Engineer: The target is the DUF4287 domain-containing protein from Corynebacterium vitaeruminis: MDDARLQAKTGRTGLQWIEYLEKVSGKDINNIAHKEMALLVIDAGIEPWWAQGVTISVEQQIGRRVVGQTCNGTYSASASKTLNGDWLELFDKFVAFMSENYELIPIPAAGEPRTTESEKWRYWKIDLEDGSKVSINCSPKSAKDGTPKGSFGVSHDKLESLESRDELKSFWQELLGRFAKTVTVTK

The starting minibinder is: SKELKEEMIDMILEKMEIGIDRFDDMLEDVLEDSEDEEDLEEELKEVLEEEEEMRKVLNAAFMAVLNQ

Predicted complex (target, then binder):
């Protein structure tokens, strides 16, 4: 998380949080486990969401965590795109697009793609042979003037390495860009 | 039980962690890819509103577990 954002939400930069955490714990920052750190920040009066934000930022600043790494040591890649149009029509087009293109994913599929739905969401999901998982959600959005939009979010979880995570992030950004061109009239 | 309560807290903390990383990525993507100031402002607003919704849901879940 950006230090300016962290300071705006919590009142302290990452370095100021490190100073505070060492003072109240009596420990070197490298000896404060993730959950203990988050709970100390909550005890300082920070809501749980931003306390996790502090903890992640501190861990990244001291080199204990790399960007894209989760607490269980695997990696996650994300990408997003918001497109003009009715979100359900966009999702149907996305499913058709993926039926022709999912084999381009650099990791072989472990099964067939599937879709699920809820009241405000549509999902496209696939499991891959390396044990990683893809969930692509679509949700309705509106512009200020009421123009309908569909928002697509990719979450590719349980990746084994930072190199794979960076490769897959680039892949999903490019593939979403290709989809956007198929449904968008540029100009 | 205490064990179930701790497991639920750990699960909620993990969901928050994933969400924070996702929104950090989305904010970076908007800042790198926006074509002008008006598009940037609207795209940032959309990302921040989505973050706000997830934050409210997960904070409420955390507090519910703490109170029970």
């Amino acid at each position: 998380m950006d230090d300016a954002r962290l300071q705006a939400k919590t009142g302290r930069t990452g370095l100021q949080w490190i100073e505070y955490l060492e003072k109240v714990s009596g420990k070197d920052i490298n000896n404060i486990a993730h959950k203990e750190m988050a709970l100390l920040v909550i005890d300082a009066g920070i809501e749980p969401w931003w306390a996790q934000g502090v903890t992640i930022s501190v861990e990244q600043q001291i080199g204990r965590r790399v960007v894209g790494q989760t607490c269980n040591g695997t990696y996650s890649a994300s990408a997003s795109k918001t497109l003009n149009g009715d979100w359900l029509e966009l999702f149907d087009k996305f499913v058709a697009f993926m039926s022709e293109n999912y084999e381009l994913i650099p990791i072989p599929a472990a099964g067939e793609p599937r879709t699920t739905e809820s009241e405000k969401w549509r999902y496209w999901k696939i499991d891959l042979e390396d044990g990683s998982k893809v969930s692509i959600n679509c949700s309705p959005k509106s512009a200020k003037d009421g123009t309908p939009k569909g928002s697509f979010g990719v979450s590719h979880d349980k990746l084994e390495s930072l190199e794979s995570r960076d490769e897959l992030k680039s892949f999903w950004q490019e593939l979403l860009g290709r989809f956007a061109k198929t449904v968008t009239v540029t100009k | 039980s205490k064990e179930l309560k701790e497991e639920m807290i750990d699960m909620i903390l993990e969901k928050m962690e994933i969400g924070i990383d996702r929104f950090d990525d989305m904010l970076e993507d908007v800042l790198e890819d926006s074509e002008d100031e008006e598009d940037l402002e609207e795209e940032l607003k959309e990302v921040l509103e989505e973050e706000e919704e997830m934050r409210k849901v997960l904070n409420a879940a955390f507090m519910a577990v703490l109170n029970q």

Analyst: All structures and outcomes here are computed predictions, with no experimental confirmation.

Engineer: Should I expect I20H+F62W to boost binding?

Analyst: Yes, a boost is predicted. In the binder's first helix, Ile20 lies against target Trp49, Gln52 and Ile56. His20 contacts Trp49, Trp50 and Gly53, and its polar ring also hydrogen-bonds to Trp49's backbone. In the second helix, the larger Trp62 keeps phenylalanine's contacts with target Ile42 and Pro48 and reaches Leu39. Either edit could be responsible, and both carry forward.

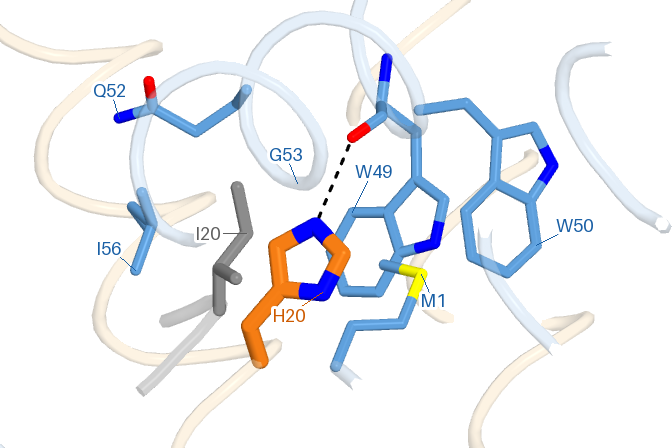
I20H near target Trp49, Trp50 and Gly53, with the old side chain gray, the new one orange and target residues blue. Throughout, dashed lines are the polar contacts of just the one model drawn; a bond that most other predictions lack is treated as absent in the text.

Engineer: Imagine the best design so far with only M26A+E46F added. How would its affinity compare?

Analyst: Predicted affinity is comparable, so neither edit stays. Binder Met26 only grazes target Ser80, leaving alanine little to lose. Binder Phe46 trades glutamate's salt bridge to target Lys149 for packing against Thr82, Lys141, Ser142 and Lys149, possibly an even exchange.

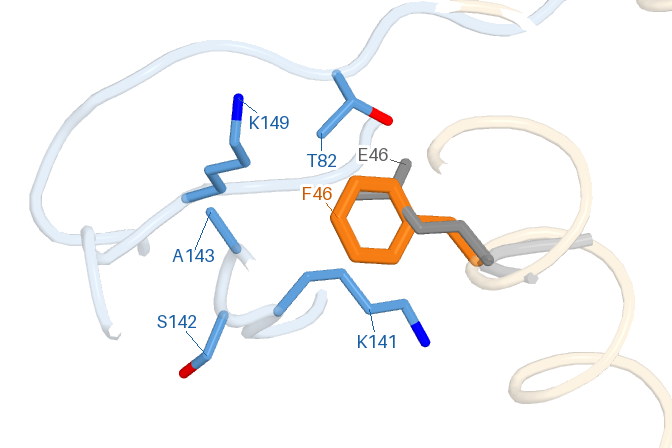
E46F near target Thr82, Lys141 and Lys149, with the old binder laid onto the new pose.

Engineer: Should I prioritize E17D+E46Q+N59S when choosing binders to make?

Analyst: Yes, predicted binding rises. The binder's shorter Asp17 keeps the salt bridge to target Arg65 and adds hydrogen bonds to Gln52 and Cys71's backbone. Binder Gln46 gives up target Lys149 for contact with Lys141 and a hydrogen bond to Ser142's backbone. Binder Ser59 retains asparagine's hydrogen bonds to target Glu47 and Trp49 and meets Pro48. Their contributions can't be separated, and all three join the best design so far.

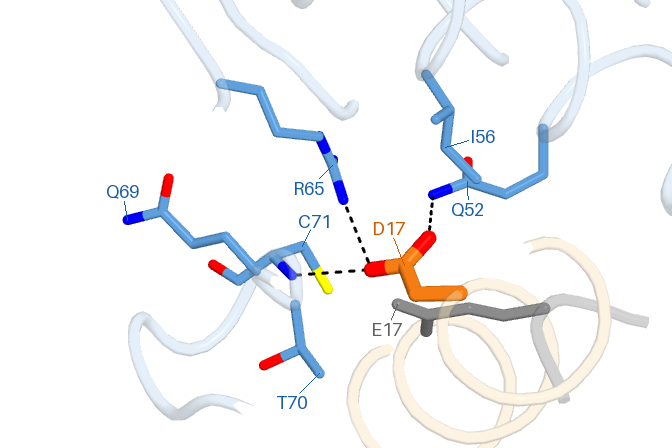
E17D near target Gln52, Arg65 and Cys71.

Engineer: Where does E14Y+D33V land relative to that design?

Analyst: Below it in the predictions, so it is dropped. Binder Tyr14 rests on the target's Thr70–Asn72 loop but lacks glutamate's hydrogen bond to Asn72 and salt bridge to Lys158. Binder position 33 makes no lasting contact either way, so those polar losses are the likelier cause.

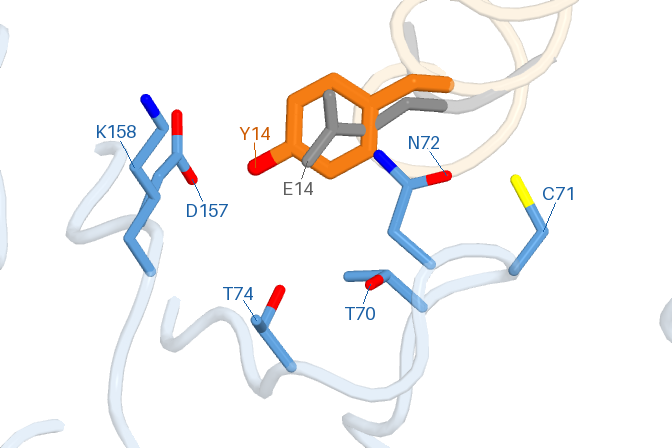
E14Y near target Thr70, Asn72 and Lys158.

Engineer: Should I expect H20M+D25E to strengthen binding?

Analyst: No, expect a decline, and keep neither. Binder Met20 still touches target Trp49 and Gly53 but loses histidine's hydrogen bonds to their backbones and its contacts with Trp50 and Ile56. Binder Glu25 keeps the salt bridge to target Lys169 but loses aspartate's hydrogen bond to Ser78. Either change could hurt.

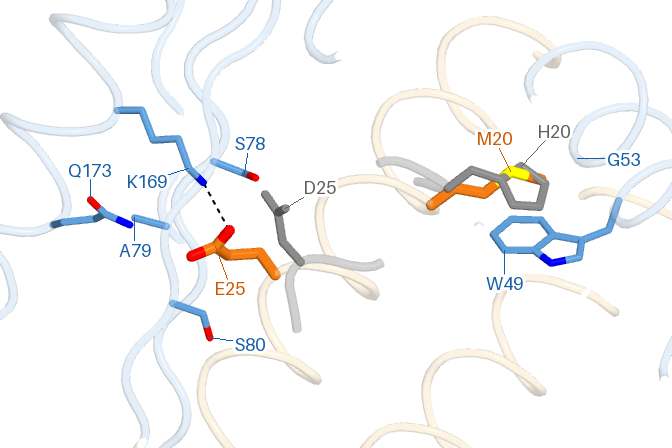
H20M+D25E near target Trp49, Gly53, Ser78 and Lys169.

Engineer: Suppose a mutant differs from the best design so far only by D10A+G19P+E51A. How does its affinity compare?

Analyst: It is predicted to be far lower, so the mutant is set aside. There is no reliable pose from which to read new contacts. The alanines remove the binder acids that pair with target Lys35 and Arg5, and proline, lacking a backbone amide hydrogen, may disrupt the first helix.

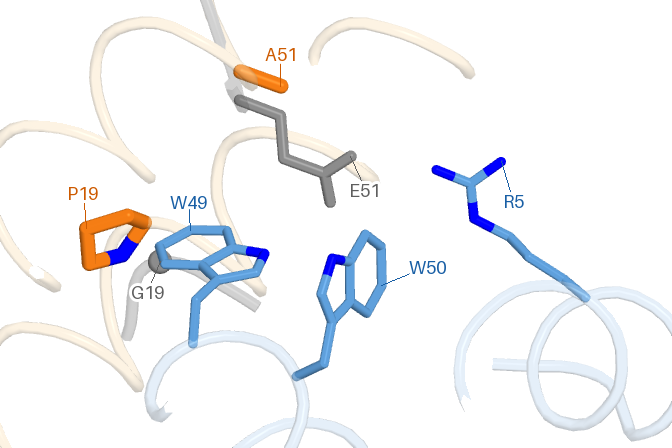
E51A and G19P near target Arg5, Trp49 and Trp50.

Engineer: Does R22F+L27Q+D39E deserve priority?

Analyst: Not particularly; predicted binding is about unchanged, and the edits aren't kept. Binder Phe22 settles against target Ser78 and Gly153, where arginine made little contact, and binder Glu39 reaches a new salt bridge with target Lys149. However, binder Gln27 loses most of leucine's contact with target Arg5. Gains and losses may cancel.

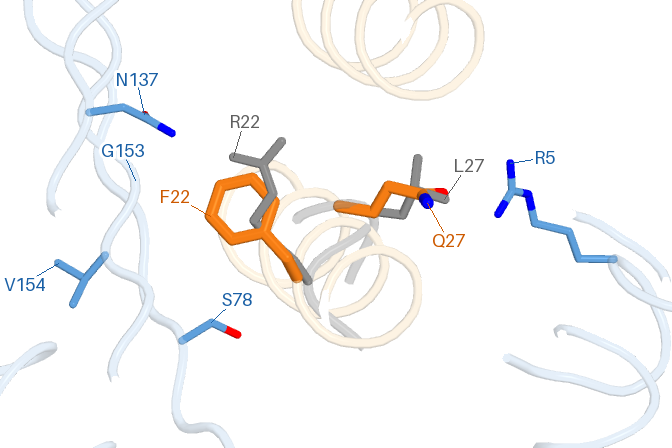
R22F and L27Q near target Arg5, Ser78 and Gly153.

Engineer: Where does I18L+R22Q+E51W land against the best design so far?

Analyst: Far below it in predicted binding, so it is discarded. Binder Glu51 pairs with target Arg5 and lies against Trp49 and Trp50, whereas bulky, uncharged Trp51 finds no stable contact. Binder Leu18 keeps target Asp157 but loses Thr70, and binder position 22 remains peripheral. Losing Glu51 is a plausible cause, though it isn't isolated.

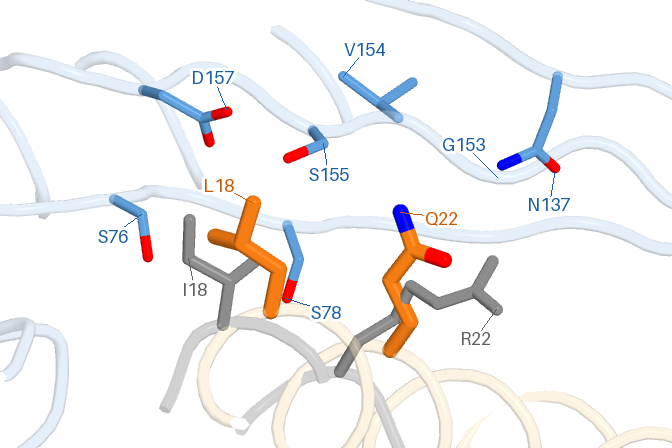
R22Q and I18L near target Ser78, Asn137 and Asp157.

Engineer: Should I expect a boost from H20K+D21Y+R55A?

Analyst: No, expect little change, so the best design so far stands. Binder Lys20 stays against target Trp49, Gly53 and Ile56 without histidine's hydrogen bonds, and binder Ala55 loses arginine's salt bridge to target Glu47. Binder Tyr21 gives up a salt bridge to target Arg165 but spreads across Ile56, Val67, Gly68 and Gln69, hydrogen-bonding to Gln69's backbone. That broader contact may offset the losses.

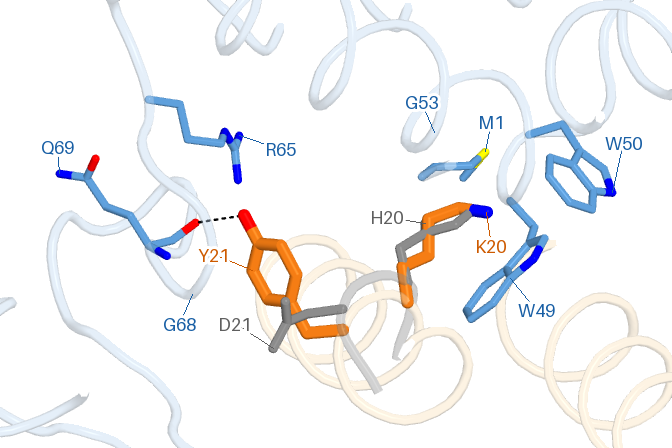
H20K and D21Y near target Trp49, Gly53, Gly68 and Gln69.

Engineer: Imagine adding only E14T+M16L. What happens to affinity?

Analyst: Modelled affinity is lower, so neither is adopted. The binder's short, neutral Thr14 keeps target Thr70 but loses Asn72 and Lys158, while binder Leu16 matches methionine's contacts with target Pro48, Trp49 and Gln52. As with tyrosine, this suggests that Glu14's polar contacts matter.

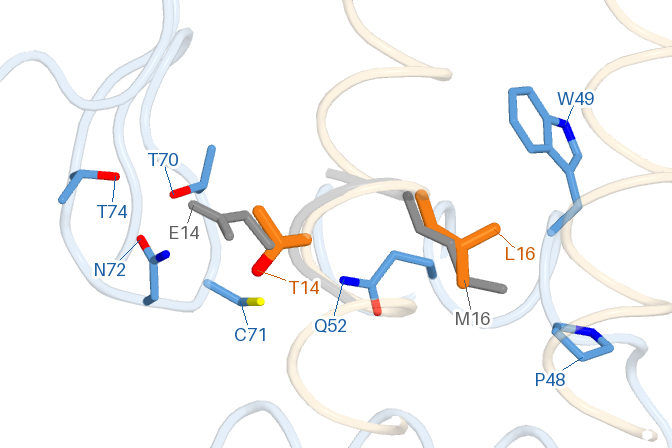
E14T+M16L near target Pro48, Trp49, Thr70 and Asn72.

Engineer: Should I prioritize I18N+E38R?

Analyst: No, leave it out; predicted binding falls sharply. Binder Ile18 sits against target Thr70 and Asp157, while polar Asn18 only brushes Thr70. Binder position 38 loses just a faint contact with target Lys144. Lost isoleucine packing seems the likelier cause, which also fits the mutant containing Leu18.

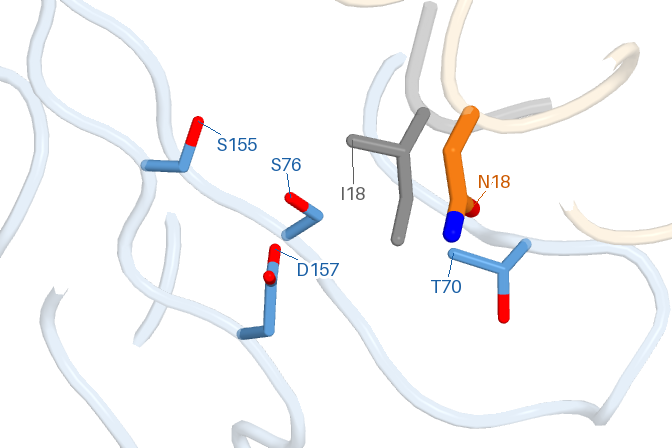
I18N near target Thr70 and Asp157.

Engineer: Where does H20Y+E42K stand relative to the best design so far?

Analyst: It is predicted to fall below it and isn't kept. Binder Tyr20 preserves the hydrogen bonds to the target's Trp49 and Gly53 backbones but trades Trp50 and Ile56 for Met1. Binder Lys42 stays against target Lys144 and adds a hydrogen bond to Ser142. The larger ring may fit less well, or the neighbouring lysines may repel.

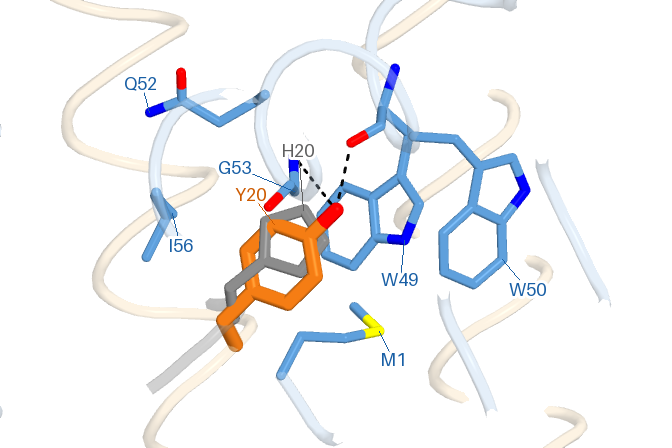
H20Y near target Met1, Trp49, Gly53 and Ile56.

Engineer: Is E6Q+D24E+E51L likely to boost binding?

Analyst: No, a decline is expected, so none carries forward. Binder Gln6 reduces a salt bridge with target Lys35 to a hydrogen bond. Binder Leu51 keeps target Trp49 and Trp50 but cannot pair with Arg5. Binder Glu24 picks up that arginine while leaving target Met1, which apparently doesn't compensate.

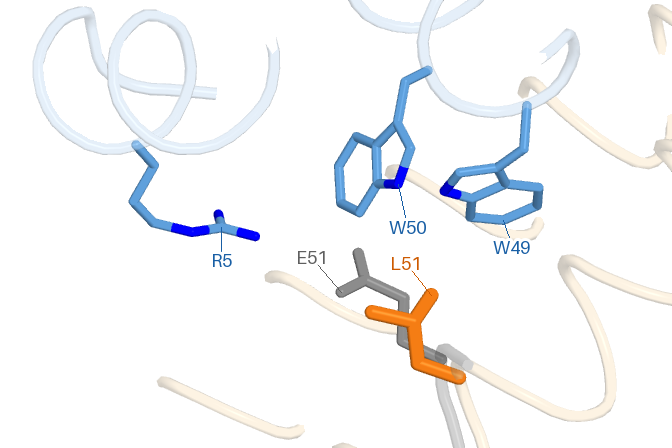
E51L near target Arg5, Trp49 and Trp50.

Engineer: Picture the best design so far with just E38D+R55P. How would affinity compare?

Analyst: Computed affinity is much lower, so both are dropped. Binder position 38 still only skims target Lys144. Binder Pro55 keeps target Trp49 but loses Trp50 and the Glu47 salt bridge. Alanine loses those too without an overall decline, albeit alongside other edits, so proline may be distorting the second helix.

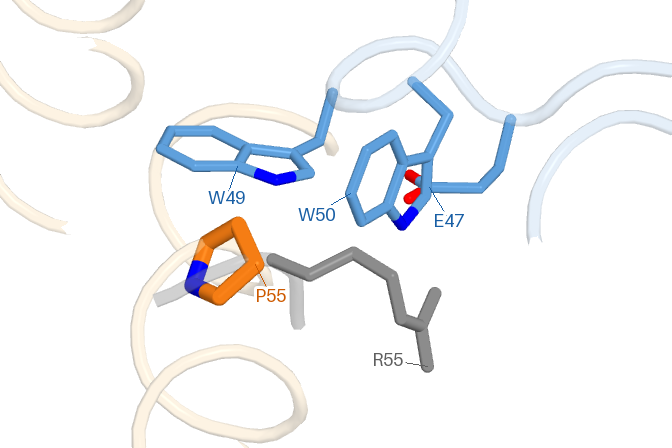
R55P near target Glu47, Trp49 and Trp50.

Engineer: Should D17G+S59Q be a priority to make?

Analyst: No, pass it over; predicted binding drops steeply. Binder Gly17 loses aspartate's salt bridge to target Arg65 and hydrogen bonds to Gln52 and Cys71, and may loosen the helix. Binder Gln59 loses serine's hydrogen bonds to target Glu47 and Trp49, perhaps being too long for a site that accepts serine or asparagine.

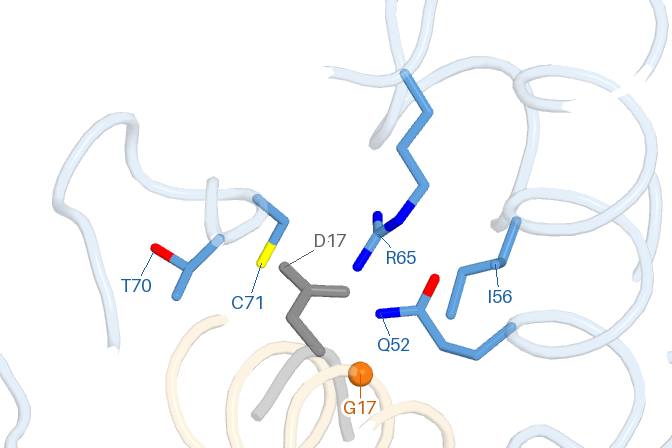
D17G near target Gln52, Arg65 and Cys71.

Engineer: Which design is best overall?

Analyst: The one carrying E17D+I20H+E46Q+N59S+F62W, which has a confidently modelled interface and is predicted to bind far better than the start: SKELKEEMIDMILEKMDIGHDRFDDMLEDVLEDSEDEEDLEEELKQVLEEEEEMRKVLSAAWMAVLNQ

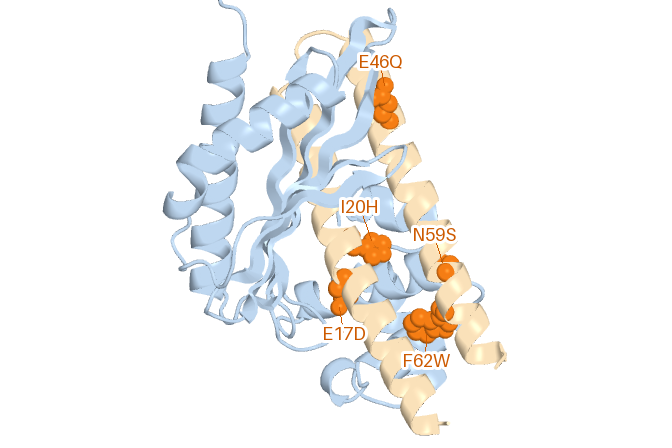
The final complex, with the target pale blue, the binder pale orange and side chains that differ from the start as orange spheres.

Engineer: What does this target want from a binder?

Analyst: The predictions favor close packing around target Pro48 and Trp49, supplied by binder Met16, Phe23, Met54, Leu58 and Trp62. They also favor compact polar residues that reach the target backbone there, namely binder His20 and Ser59. Beside the target's Thr70 loop, they favor the binder's short, acidic Asp17, paired with target Arg65, and its branched, hydrophobic Ile18.

Around that core, binder acids meet target bases: Glu6 and Asp10 with Lys35, Glu14 with Lys158, and Glu51 with Arg5. Binder position 46 appears more tolerant. Because the edits come in groups, these preferences are inferences, but the predictions argue against neutralizing those acids, removing the side chain at 17, making 18 polar, or putting proline inside either helix.